The target is a nuclear transport factor 2 family protein from Actinoplanes.

Target sequence: MSELASRLVRVLDEKRYDAMASVFTEDAVVATPTGEARGLAALVEKAQTNRPDGVMTQSFLTNQLITVDGATATIDANLLVVFIREGGSSNLFGERYHLTAVRTAHGWRISRVGGTPLWEAPVPDLKRLVP

Starting nanobody, numbered sequentially along the chain: EVQLVESGGGLVQPGGSLRLSCAASGGTFNVNLRGWFRQAPGKEREFVAAIYLVSGIIAYADSVKGRFTISADNSKNTAYLQMNSLKPEDTAVYYCAKIYTYEKKDWGQGTLVTVSS

All structures and binding changes here are computed predictions, not measurements.

## Mutant 1: N32S and Y52H

The verdict on N32S with Y52H is a severely impaired binder, as predicted against the starting design. Originally, binder Asn32 in CDR1 makes a backbone hydrogen bond with target Glu120, while Tyr52 in CDR2 rests against target Phe93, Pro117 and Glu120. The mutant has no reliable placement, so neither edit can be singled out. The starting sequence remains our working design.

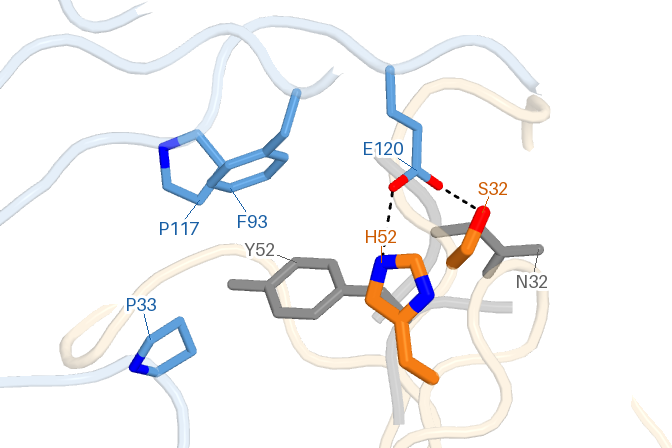
Y52H and N32S near target Pro33, Phe93, Pro117 and Glu120, with old side chains gray, new ones orange and target residues blue. Here and below, any dashes link polar atoms that lie close in one sampled model; only those that persist from model to model count as bonds in the text.

## Mutant 2: V54Q

Next to the working design, V54Q is predicted to bind far more weakly. Binder Val54 in CDR2 lies against target Glu120, Ala121 and Pro122. Glutamine is longer and more polar and may suit that surface poorly, but with no dependable pose this is only an inference.

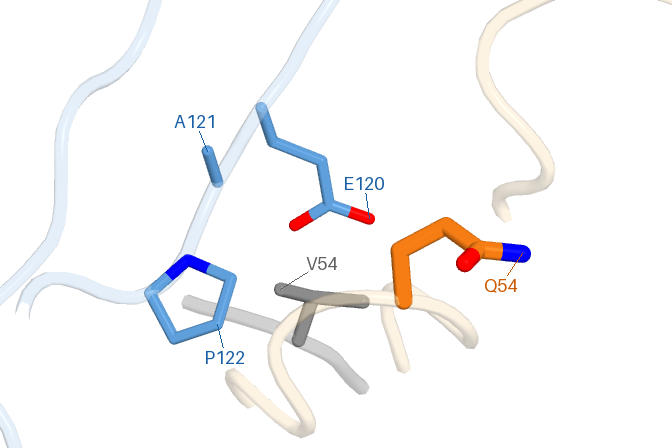
V54Q beside target Glu120, Ala121 and Pro122.

## Mutant 3: N30R and I58V

In the model, N30R with I58V performs much worse than the working design. Binder Asn30 in CDR1 only grazes target Leu118. Ile58 in CDR2 contacts target Thr49 and makes a backbone hydrogen bond with Asn50. Either the bulky new charge or the shortened side chain could matter, and the mutant's placement is too uncertain to tell.

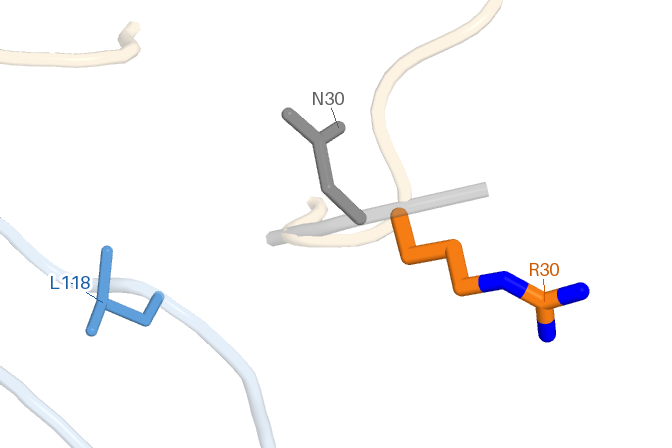
N30R beside target Leu118.

## Mutant 4: L53G and T101H

Predicted affinity after L53G and T101H turns out far lower. Binder Leu53 in CDR2 just brushes target Glu120, and Thr101 in CDR3 just brushes target Pro33, yet the mutant finds no convincing pose. Such light contacts do not explain the loss, although glycine might loosen CDR2.

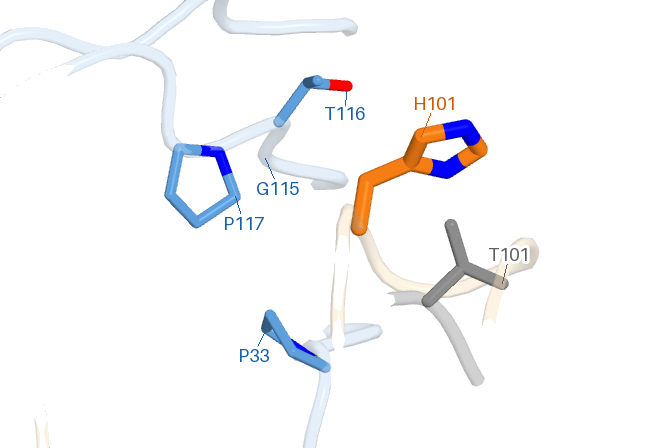
T101H with target Pro33, Gly115, Thr116 and Pro117.

## Mutant 5: Y52Q and I57L

For Y52Q with I57L, the computed verdict is a greatly impaired binder. Both original CDR2 residues lean on target Phe93, and binder Ile57 also meets target Asn50 and Phe83. Removing a ring and moving a branch point may spoil this shared hydrophobic fit, though no trustworthy pose is available to show it.

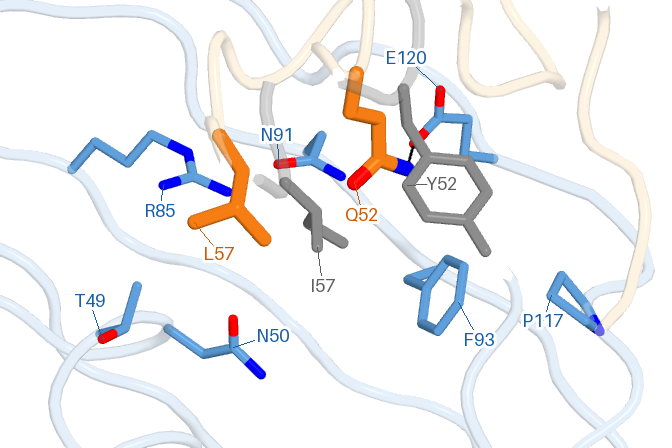
I57L and Y52Q among target Asn50, Arg85, Phe93, Pro117 and Glu120.

## Mutant 6: V54S and A59H

The V54S and A59H mutant is expected to bind much more weakly than the working design. Binder Ser54 keeps contact with target Glu120 and adds a backbone hydrogen bond there, but gives up Ala121 and Pro122. Binder Ala59 in CDR2 skimmed target Thr34 and Lys46, whereas His59 has no stable partner.

The whole pose shifts. CDR3 picks up contacts, but binder Asn32 and Ser55 lose their backbone hydrogen bonds with target Glu120 and Arg85, respectively, and Tyr52 leaves target Pro117. The new contacts apparently cannot compensate.

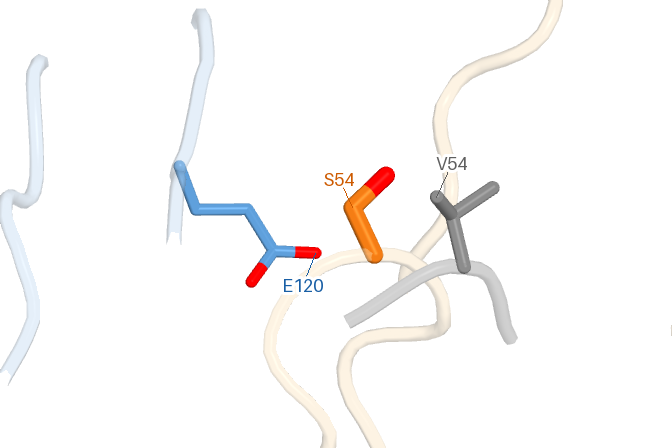
V54S beside target Glu120, with the old binder laid onto the new pose.

## Mutant 7: Y102R

Y102R is predicted to perform better than the working design. Binder Tyr102 in CDR3 rested on target Gly35. Arginine instead lies against target Glu36 and forms a salt bridge with it. That pairing probably outweighs any repulsion from nearby target Arg112. Y102R is carried forward into the working design.

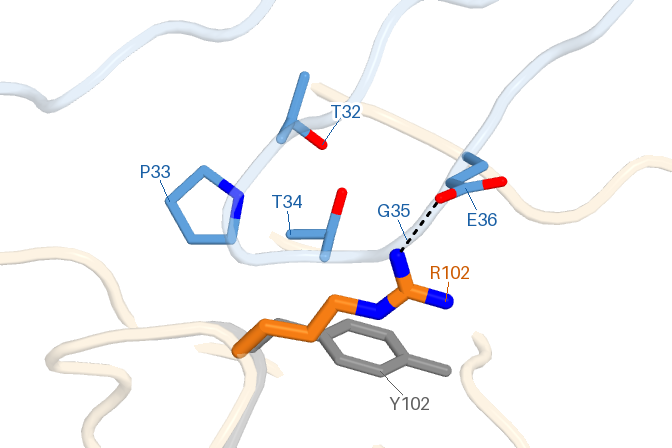
Y102R alongside target Thr32, Pro33, Thr34, Gly35 and Glu36.

## Mutant 8: L33I and R102P

Modelled affinity following L33I and R102P is lower. Binder residue 33 in CDR1 contacts target Pro33 as either leucine or isoleucine. Binder Pro102 also settles on target Pro33, but cannot form the salt bridge with Glu36. That is a plausible cause, although the edits are not separated and binder Tyr52 and Ser55 also lose some packing.

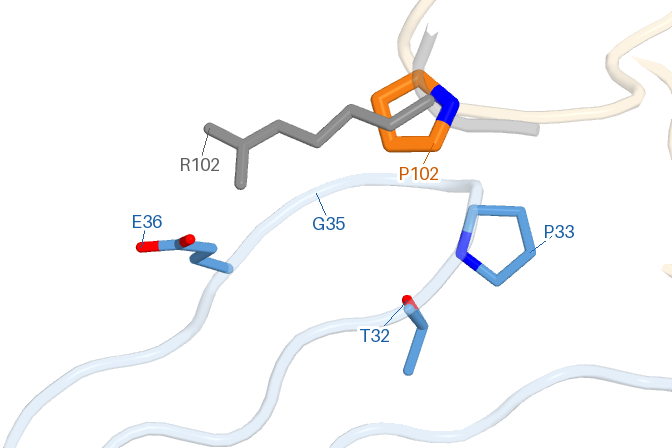
R102P near target Thr32, Pro33, Gly35 and Glu36.

## Mutant 9: L53S and I58L

The prediction for L53S with I58L is an impaired binder. Binder Ser53, like leucine, hardly meets target Glu120. Leu58 keeps the backbone hydrogen bond with target Asn50 but loses Thr49. Farther away, binder Asn30 loses a main-chain hydrogen bond that the working design makes with target Glu120, and Val31 leaves target Pro117 and Leu118. The cost may therefore lie partly in CDR1.

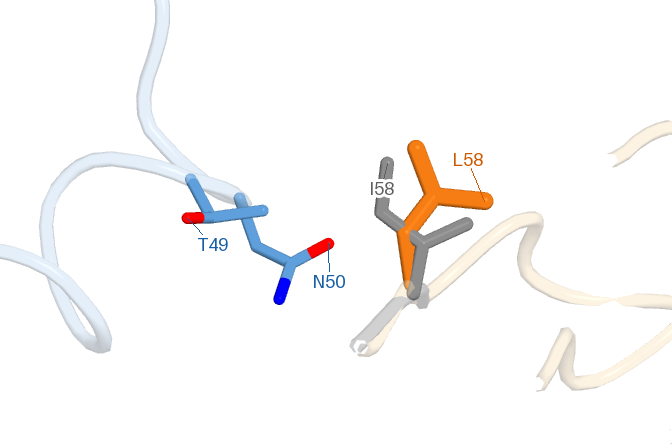
I58L beside target Thr49 and Asn50.

## Mutant 10: Y52H

Y52H alone is predicted to bind far more weakly than the working design. No reliable pose remains, so this edit is damaging even without N32S. Histidine is aromatic, but smaller and more polar than tyrosine, and probably covers target Phe93 and Pro117 less well.

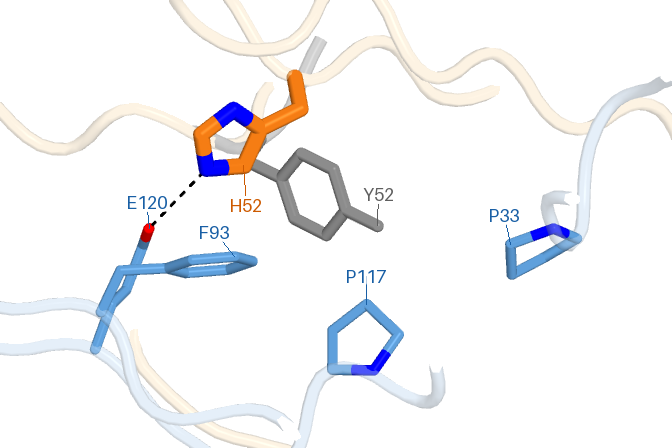
Y52H with target Pro33, Phe93, Pro117 and Glu120.

## Mutant 11: N32V and G56S

N32V with G56S fares much worse than the working design in the model. Binder Val32 touches target Glu120 but lacks asparagine's hydrogen bond to the backbone. In CDR2, Gly56 grazed target Asn50, while serine makes no lasting contact. Binder Asn30 and Val31 again lose their hold on target Glu120, Pro117 and Leu118. Gains at binder Val54 and Arg102 seem insufficient to offset this weakened CDR1.

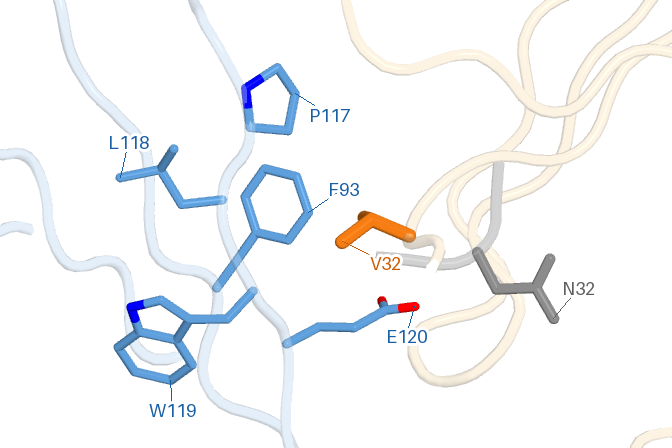
N32V near target Phe93, Pro117, Leu118, Trp119 and Glu120.

## Mutant 12: A59F and R102K

Predicted affinity after A59F and R102K is essentially unchanged. Binder Lys102 preserves the salt bridge with target Glu36, packs less against it and avoids the close approach to Arg112. Phe59 gains packing on target Thr32 and Thr34. Lysine seems a workable substitute, though opposing effects could cancel. The working design keeps Ala59 and Arg102.

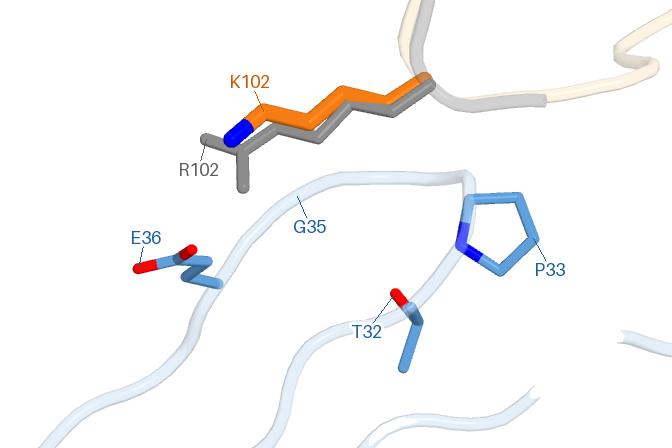
R102K near target Thr32, Pro33, Gly35 and Glu36.

## Mutant 13: I57M and R102S

For I57M with R102S, the modelled verdict is an impaired binder. Binder Met57 retains target Phe83 and Phe93 and also reaches Asn50. Ser102 contacts target Pro33 but, short and uncharged, makes no salt bridge with Glu36. The parallel with proline suggests that the charge matters, though methionine may share the blame.

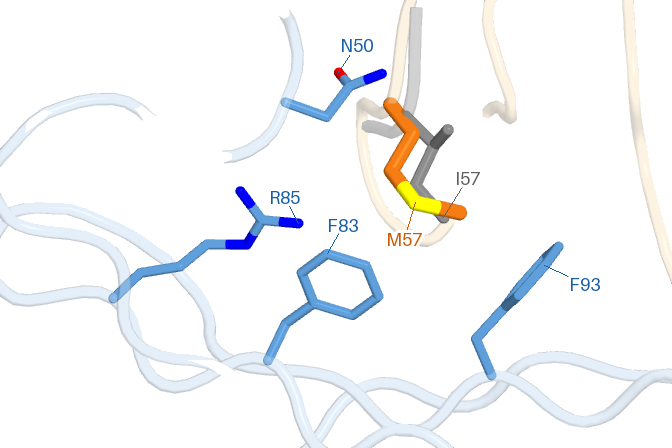
I57M among target Asn50, Phe83, Arg85 and Phe93.

## Mutant 14: V54L and I58T

Compared with the working design, V54L with I58T is expected to bind far more weakly. Binder Leu54 meets the same three target residues as valine. Thr58 loses target Thr49 and the backbone hydrogen bond with Asn50, which it now only skims. Binder Asn30 also loses its bond with target Glu120, and Tyr52 and Ser55 pack less. The contacts point toward position 58 without isolating it.

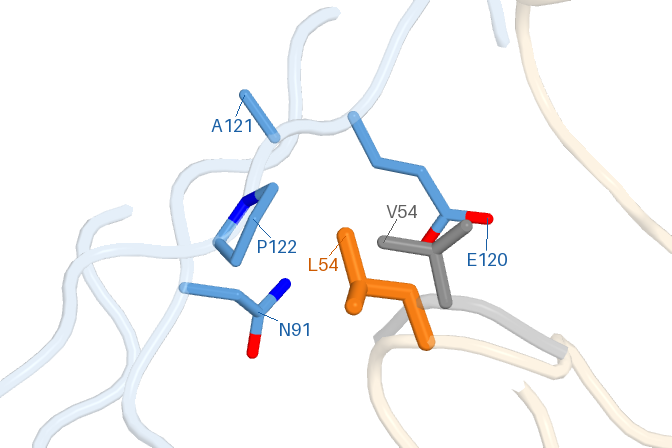
V54L with target Asn91, Glu120, Ala121 and Pro122.

## Mutant 15: V54R and G56N

V54R with G56N outperforms the working design in the prediction. Binder Arg54 gives up target Ala121, still lies against Glu120 and Pro122, and adds backbone hydrogen bonds with Asn91 and Glu120. Asn56 lightly touches target Asn50, Arg85 and Asn91. Binder Arg102 gains target Thr32 and Pro33, while Ile58 loses target Thr49.

Arginine may offer a combination of reach, packing and hydrogen bonding that glutamine, serine and leucine do not, but the credit belongs to the pair. Both edits join the working design.

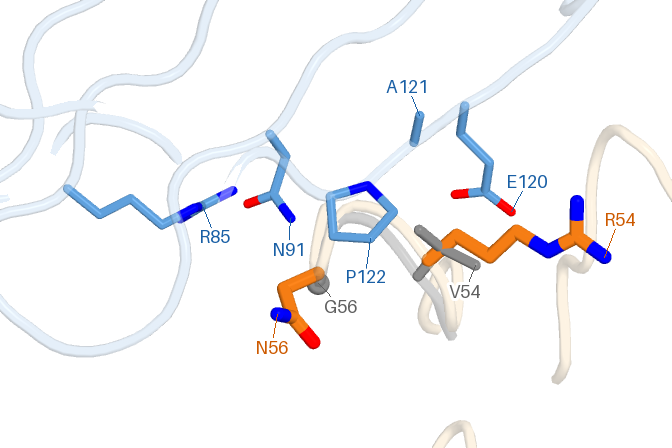
V54R and G56N near target Arg85, Asn91, Glu120, Ala121 and Pro122.

## Mutant 16: Y52L

Computed affinity following Y52L turns out much lower. Binder Leu52 still contacts target Phe93 and Glu120 but no longer reaches Pro117, and Arg54 loses its bond with target Asn91. Hydrophobicity alone seems inadequate here. Together with histidine and glutamine, leucine suggests that the site needs tyrosine's size and shape.

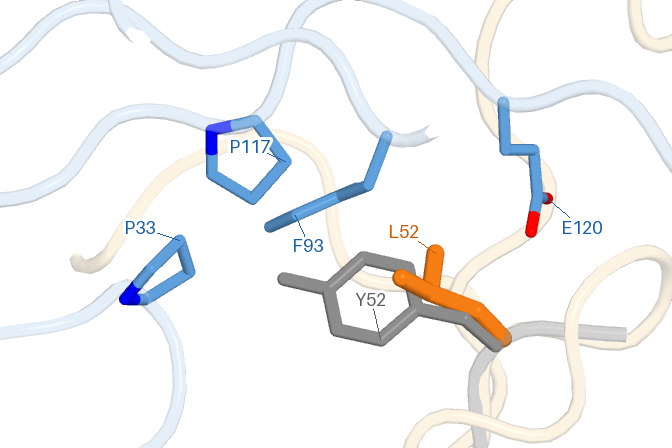
Y52L with target Pro33, Phe93, Pro117 and Glu120.

## What the target asks of a binder

The best design overall is mutant 15, carrying V54R, G56N and Y102R. It is predicted to bind better than the starting nanobody, with moderate confidence in the modelled interface.

Final sequence: EVQLVESGGGLVQPGGSLRLSCAASGGTFNVNLRGWFRQAPGKEREFVAAIYLRSNIIAYADSVKGRFTISADNSKNTAYLQMNSLKPEDTAVYYCAKIYTREKKDWGQGTLVTVSS

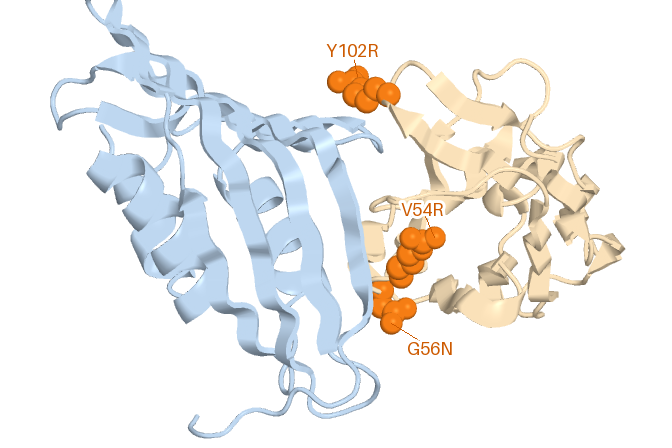
The final complex, with the target pale blue, the binder pale orange and side chains that differ from the start as orange spheres.

The predictions favor a binder anchored on the target strand from Pro117 to Pro122. Binder Asn30, Asn32, Arg54 and Ser55 all hydrogen-bond with target Glu120, largely through backbone atoms, while Val31 covers target Pro117, Leu118 and Trp119. Beside them, the favored choices are tyrosine at binder position 52, spanning target Phe93 and Pro117, and hydrophobic Ile57 against target Phe83 and Phe93.

At binder position 102, the predictions favor a long, positive side chain that pairs with target Glu36. They also favor Arg54 together with Asn56, and keeping Ile58 with its backbone bond to target Asn50, although every substitution at 58 came with another edit. They argue against smaller residues at 52, glutamine at 54, loss of the charge at 102, and edits that pull CDR1 away from the target strand.